Mutational analysis of a minibinder against a Selaginella repeat protein

A lysine stands out at the edge of a largely nonpolar site on the target, the pentacotripeptide-repeat region of PRORP domain-containing protein from Selaginella moellendorffii. A 70-residue helical minibinder is modelled against this site. Every structure described here, like every gain, loss or lack of change, comes from computation rather than measurement.

Target sequence: MLLTFSRSGLVAEAKQIFDAIPQHNSVSWDAMLVCYAQSGDAHSSKRLFDAMPEHDLVAWNALLAGHAQLGQPEAAAQTFDEIKMVERPDAICFVSIMTVCELEQCRECFVSMVGDFGVVARKQHYSCLVDVLGRAGHITKAMDLITNMPFEEDCVDWMCFLDACRRHSDVAHGAQGAKRLLEIDPGNSGALVVLGSMFTFGKGVKVVDQVLGK

Starting binder: SAEEDARLKREIQRKEVEAVFSEDDDNEEKWRVQLRIYKLKYARVQNGGLTDDQEAELEELEARLAELQQ

This is the structural model for those sequences.
């Protein structure tokens, strides 16, 4: 029952069941902690973490994810350093720390993950690199990574890329990214909105027409 | 083996990121050539060998890499 409500994101229901358990074990602690973390309630997640008698890697990852969700790079880095001392960081740890890194730190985290910690990178790690490259204005490099990474690109990757193109006024790559996004999800109105915002007055309508149909 | 496969994957991933983050064209070509070499070596392990075309590509890439490292 607790696991069912936790997996469904029914936080209040999960909390009621959790509070009714007379003796918690690692399963009940972790289920409630992950439930709070997935709901974005980093405050309740932190309080539960501090109340736990012992912490496993699931608990540490939930705390780290909470800091990452709140955009707290210093707290995330401190938590990550603690994880390295008492556990062995896994792929989830690295996703969390990489989401709050700037360009060079994100690269260093990735290289350290695959080299020093023996963790095979997942789609989410590549998504972090795409995001940070795009935000830093390295649009060509971001596209190169999306198209050459060993995972199928998805709408999230291309939306991230389009937002970067909009921010940096890269019309040509923006049109390419929007075309790819609409091939994946033809009904994606977000792609059309981002294109429209990049091509205000005159030329934006022409580019949207080319992407949609010719 | 599974352990060797994972190691090759990590090397491919490291080389890919190094290629993307390369700051000049000569270093970028070098990293891209290395990346393709590692992908072919990984395919050889996964598939129990390479096609004749893939073996020719691997030889050409290794020769190109030696040239770039001069």
């Amino acid at each position: 029952m607790l696991l069912t409500f936790s997996r469904s994101g029914l936080v209040a229901e999960a909390k009621q069941i959790f509070d009714a358990i007379p003796q918690h074990n690692s399963v009940s602690w972790d289920a409630m902690l992950v439930c709070y973390a997935q709901s974005g309630d980093a405050h309740s997640s932190k309080r539960l973490f501090d109340a736990m008698p012992e912490h496993d890697l699931v608990a540490w990852n939930a705390l780290l994810a909470g800091h990452a969700q709140l955009g707290q790079p210093e707290a995330a880095a401190q938590t990550f350093d603690e994880i390295k001392m008492v556990e062995r960081p896994d792929a989830i740890c690295f996703v969390s720390i990489m989401t709050v890194c700037e360009l060079e730190q994100c690269r260093e985290c990735f290289v350290s993950m695959v080299g020093d910690f023996g963790v095979v990178a997942r789609k989410q790690h590549y998504s972090c690199l795409v995001d940070v490259l795009g935000r830093a204005g390295h649009i060509t490099k971001a596209m190169d990574l999306i198209t050459n990474m060993p995972f199928e690109e998805d709408c999230v990757d291309w939306m991230c890329f389009l937002d970067a193109c909009r921010r940096h006024s890269d019309v040509a790559h923006g049109a390419q990214g929007a075309k790819r996004l609409l091939e994946i999800d033809p009904g994606n109105s977000g792609a059309l909105v981002v294109l429209g915002s990049m091509f205000t007055f005159g030329k934006g309508v022409k580019v949207v027409d080319q992407v949609l149909g010719k | 083996s599974a352990e060797e496969d994972a190691r090759l994957k990590r090397e491919i991933q490291r080389k890919e990121v190094e290629a993307v983050f390369s700051e000049d064209d000569d270093n970028e070509e070098k990293w891209r050539v290395q990346l393709r070499i590692y992908k072919l070596k990984y395919a050889r392990v996964q598939n129990g060998g390479l096609t004749d075309d893939q073996e020719a590509e691997l030889e050409e890439l290794e020769a190109r890499l030696a040239e770039l490292q001069q």

The lysine is K141, and like all target residues discussed, it is numbered above 100. In the starting complex, the binder's first helix runs along a surface that includes target F110, V114, V120, L129 and L133. The following loop passes K141, and the second helix faces target D144. Each trial mutates the parent, meaning the best design so far.

1. With Q13R, E16W and F21L together, predicted affinity falls. In the parent, Q13 lies against target F110, V120 and Y126 and hydrogen-bonds to the A121 backbone. Binder E16 hydrogen-bonds to Y126 and the M149 backbone, while F21 sits among target L103, R107, L129 and L133. The variant cannot be placed reliably, so altered polar groups and the missing ring are both possible causes.

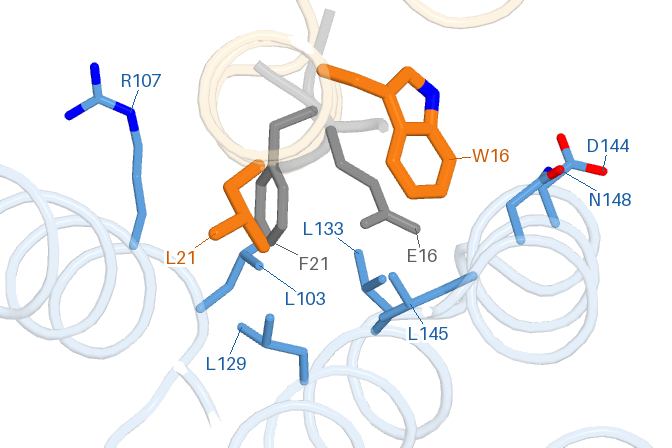
F21L and E16W near target L103, R107, L129, L133 and L145, with old side chains gray, new ones orange and target residues blue. In every panel, a dashed line is a polar contact in that particular model; the text goes by what most predictions agree on, which may be fewer bonds.

2. The combination V17T, V20F and F21S is predicted to bind worse. These first-helix positions are nonpolar in the parent, where V17 meets target F110 and L129, V20 rests against K141, and F21 occupies its leucine-rich pocket. Hydroxyl groups may suit this surface poorly and a ring at position 20 may crowd it, but the variant's binding mode is uncertain.

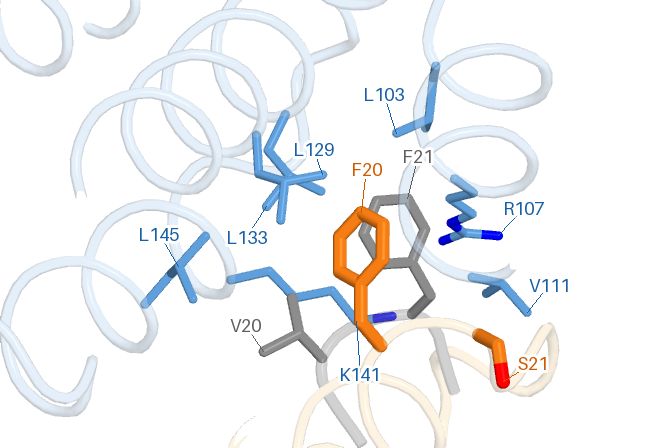
V20F and F21S with target L103, R107, L129, L133, K141 and L145.

3. E18S, E23D and R36N send computed binding up sharply, and the variant becomes the parent. Loop residue E23 has no lasting partner, whereas the shorter D23 forms a salt bridge with target K141. Positions 18 and 36, in the first and second helices, make no consistent contact before or after. The new charge pair is a plausible contributor, although no mutation is tested alone.

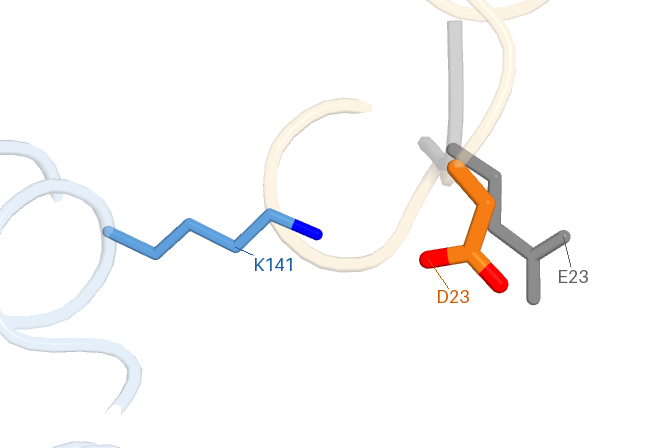
E23D beside target K141.

4. F21M is predicted to be severely damaging. The parent's ring, at the end of the first helix, fits against target L103, R107, L129 and L133, and no dependable complex emerges with methionine. Since methionine is also nonpolar, the pocket probably favors the breadth and rigidity of phenylalanine.

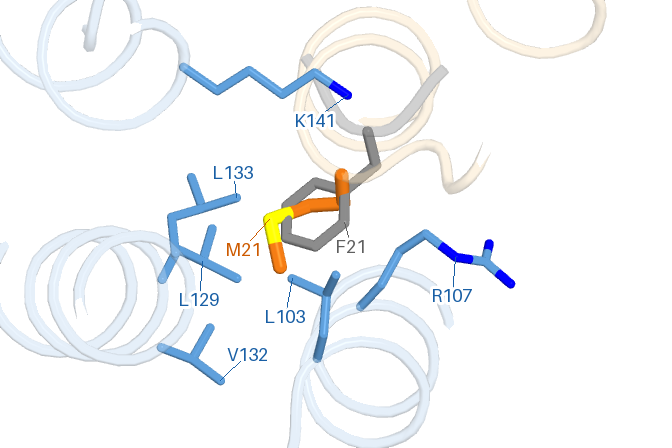
F21M among target L103, R107, L129, V132 and L133.

5. Predicted affinity falls steeply with K9R and R10H. In the parent's first helix, K9 leans on target V120, while R10 lies along V114, G118, V119 and V120 and hydrogen-bonds to the V114 backbone. Histidine may be too short to do the same, but the variant's placement is unresolved and K9R could share responsibility.

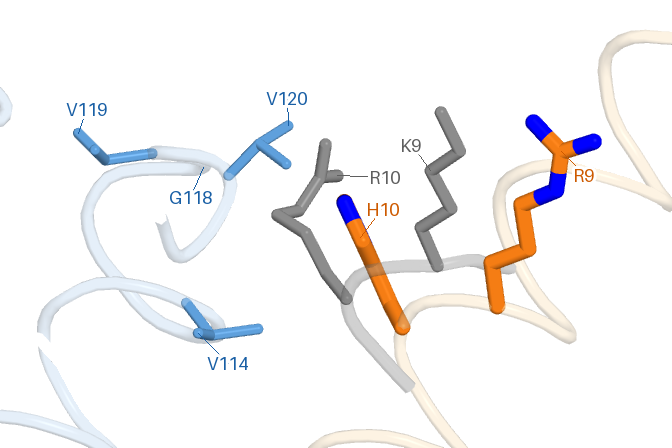
R10H and K9R with target V114, G118, V119 and V120.

6. The pair E16Q and D23Q is predicted to bind much worse. The parent uses E16 to hydrogen-bond with target Y126 and D23 to pair with K141. Glutamine can form hydrogen bonds but has no charge for a salt bridge. That may explain the loss, though there is no trustworthy model of the new contacts.

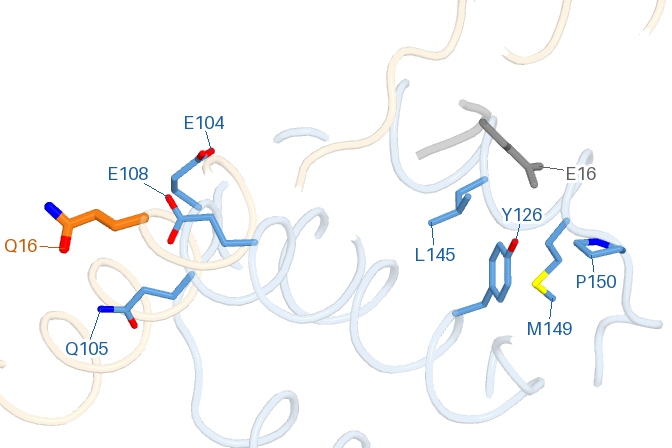
E16Q, overlaid on the parent's pose, with target residues including Y126, L145, M149 and P150.

7. A6E is predicted to be tolerated, with no clear gain, and is not carried forward. Near the start of the first helix, A6 only grazes target V120. The longer E6 rests against that valine while binder K9 loses its contact there, so one interaction appears to replace another.

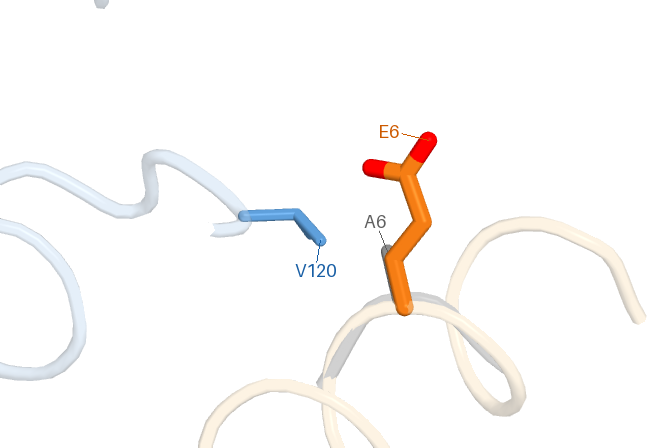
A6E beside target V120.

8. Computed binding goes down sharply with R10Q. This mutation isolates the arginine that spans target V114 and the G118 to V120 loop, and it leaves the binder without a well-defined position. Glutamine is polar but shorter and neutral, which suggests that hydrogen-bonding ability alone is insufficient here.

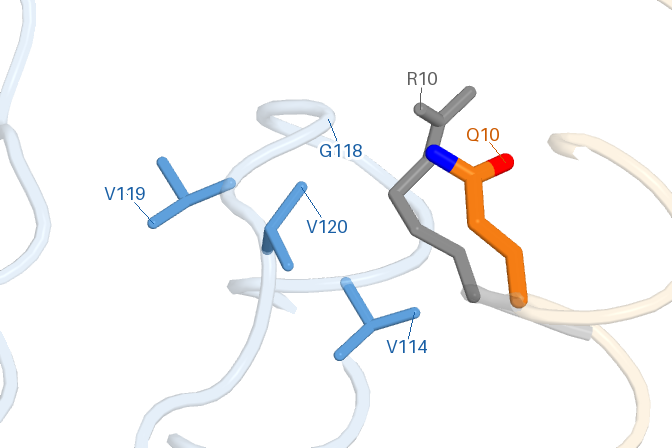
R10Q with target V114, G118, V119 and V120.

9. R10M is predicted to bind far worse. Methionine offers a long, flexible chain but cannot donate the parent's hydrogen bond to the target V114 backbone, and the modelled complex is again unreliable. Together with the histidine and glutamine variants, this suggests a need for both the reach of arginine and its charged, hydrogen-bonding tip.

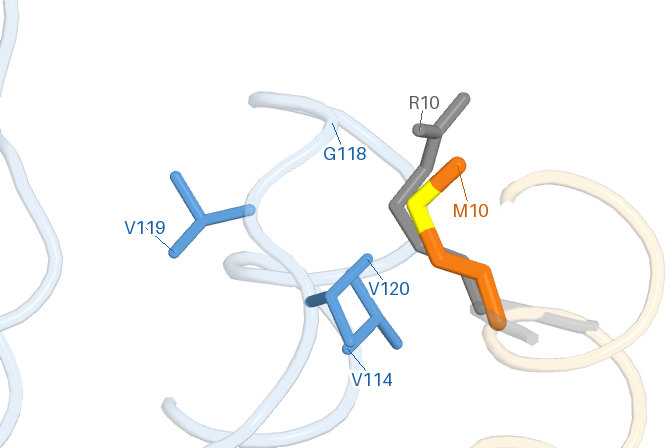
R10M with target V114, G118, V119 and V120.

10. When Q13F accompanies D23N, predicted affinity falls by a large margin. Phenylalanine cannot reproduce the hydrogen bond from Q13 to the target A121 backbone, and asparagine lacks the charge that pairs D23 with K141. Either loss could matter, and the variant adopts no convincing arrangement that would help distinguish them.

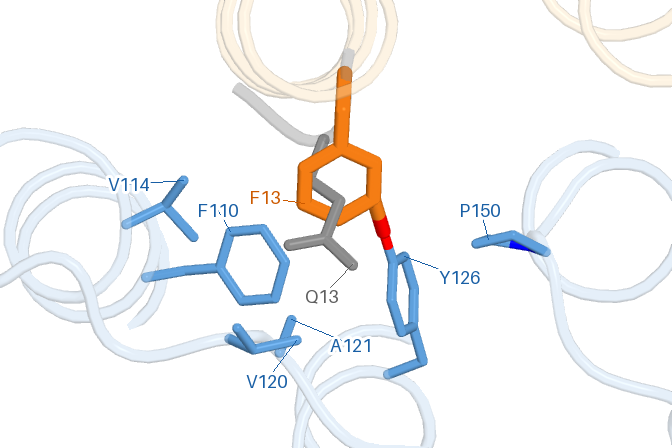
Q13F among target F110, V114, V120, A121, Y126 and P150.

11. E16M is predicted to be strongly advantageous and gives the new parent. This first-helix position exchanges a hydrogen bond to target Y126 for nonpolar contact with P150. Elsewhere, binder D25 takes over the K141 salt bridge from D23, and W31 settles against K141 and hydrogen-bonds to D144. Binder K9 loses contact with V120, and V17 with L129. Methionine probably suits the surface beside the proline better than a carboxylate, which is costly to remove from water, and the accompanying shifts may also contribute.

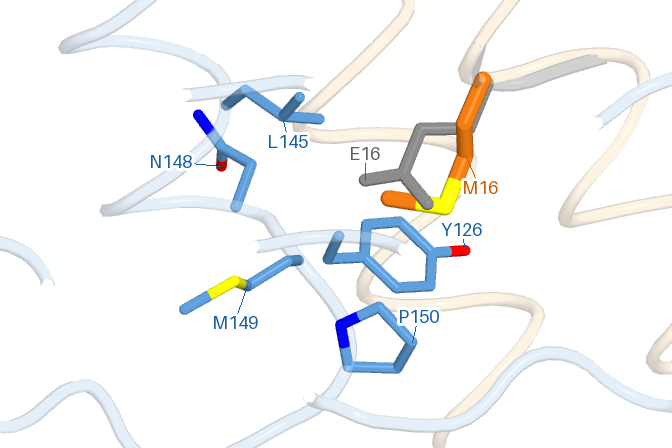
E16M with target Y126, L145, N148, M149 and P150.

12. L35Q drives computed binding down substantially. In the second helix, L35 lies against target D144 and N148, whereas Q35 keeps only N148. Binder V20 and W31 also stop packing against K141, and the D25 salt bridge disappears, although K9 regains V120 and V17 regains L129. The leucine seems to help seat this side of the binder against the target helix.

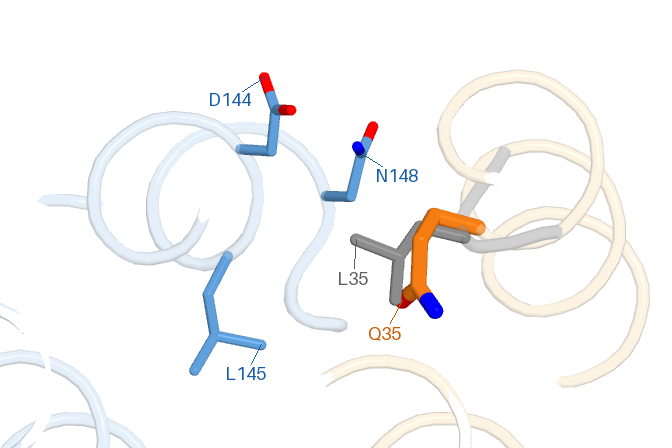
L35Q with target D144, L145 and N148.

13. V20D with L35Y is predicted to be highly damaging. The parent's V20 touches target K141 and hydrogen-bonds to it through the binder backbone, while L35 covers D144 and N148. Aspartate might pair with the lysine, but it also brings charge close to a nonpolar surface, and tyrosine may be too bulky. Both explanations are tentative because the variant cannot be positioned with confidence.

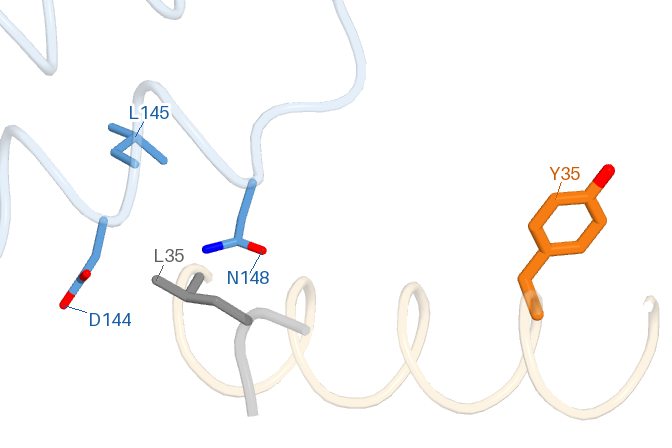
L35Y, overlaid on the parent's pose, with target D144, L145 and N148.

14. A56E leaves predicted affinity essentially unchanged, and the parent is retained. Position 56 lies in the third helix, where neither alanine nor glutamate engages the target, consistent with the neutral result.

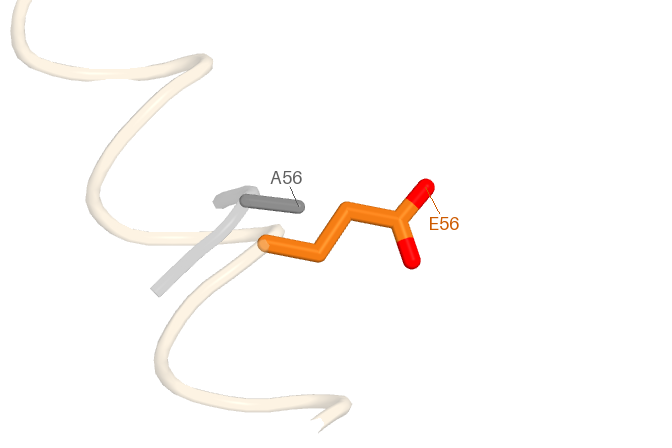
A56E, with no target residue near enough to be drawn.

15. With W31R and N36R, predicted affinity rises, and both are carried forward. In the second helix, W31 lies against target T140 and K141 and hydrogen-bonds to D144. R31 keeps the K141 contact, hydrogen-bonds to T140 and forms a salt bridge with D144. Binder E28 also gains a hydrogen bond to T140, and V20 gives up K141 for L145. Position 36 only brushes N148 with either side chain, so better charge matching at position 31 is the likelier explanation, though the trial does not separate the two.

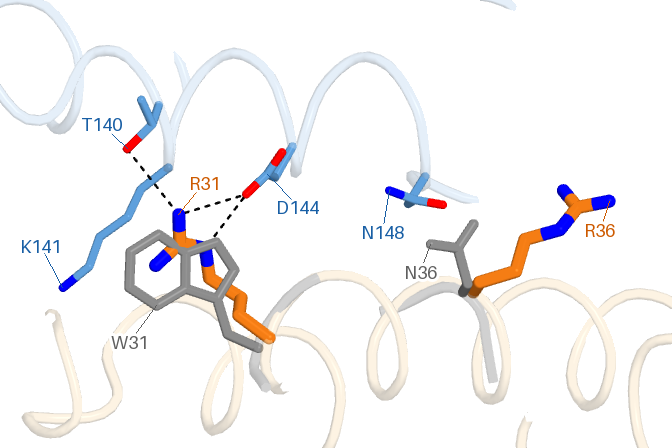
W31R and N36R with target T140, K141, D144 and N148.

16. The variant carrying V17S and R31Y is predicted to bind much worse. Serine reduces the nonpolar surface that V17 presents to target F110, and tyrosine cannot form the salt bridge that R31 makes with D144. The new interface is too uncertain to describe, and either mutation may be responsible.

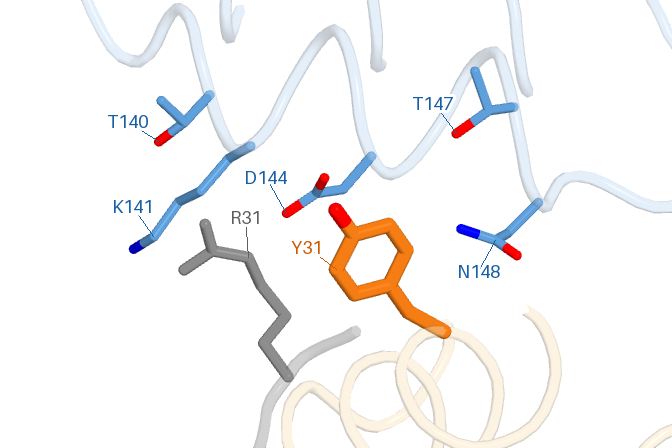
R31Y, overlaid on the parent's pose, with target T140, K141, D144, T147 and N148.

The best design is that of trial 15, which has a confidently modelled interface and is predicted to bind far better than the starting binder. It carries E16M, E18S, E23D and W31R, with position 36 restored to its original arginine.

Final binder: SAEEDARLKREIQRKMVSAVFSDDDDNEEKRRVQLRIYKLKYARVQNGGLTDDQEAELEELEARLAELQQ

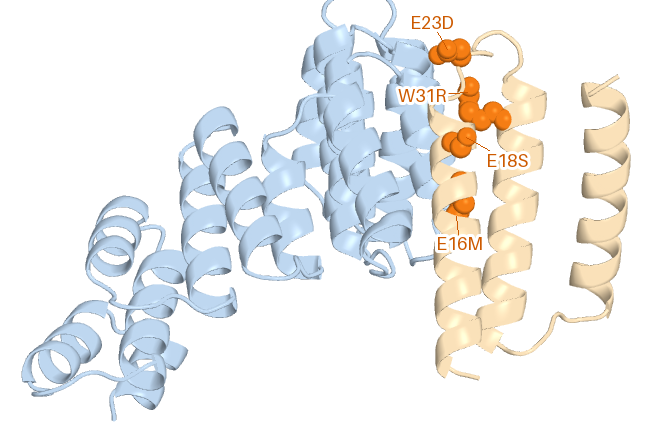
The final complex, with the target pale blue, the binder pale orange and side chains that differ from the start as orange spheres.

Against this target, the predictions favor a first helix with arginine at position 10 to reach the V114 backbone, methionine at 16 against M149 and P150, and phenylalanine at 21 in the leucine-rich pocket. Single mutations support each of these choices. Glutamine at 13, bonded to target A121 and Y126, and compact nonpolar residues at 17 and 20 also appear preferable, although that evidence comes from combined mutations.

Along the polar edge, the predictions favor a loop aspartate near target K141, arginines at 31 and 32 paired with D144, and leucine at 35 against D144 and N148; position 32 is supported only by its modelled contacts. They argue against shortening R10, removing the ring at 21 or making position 35 polar and, less directly, against polar residues at 17 and 20 or neutralizing the charges that face K141 and D144. Glutamate at position 6 or 56 is expected to make little difference.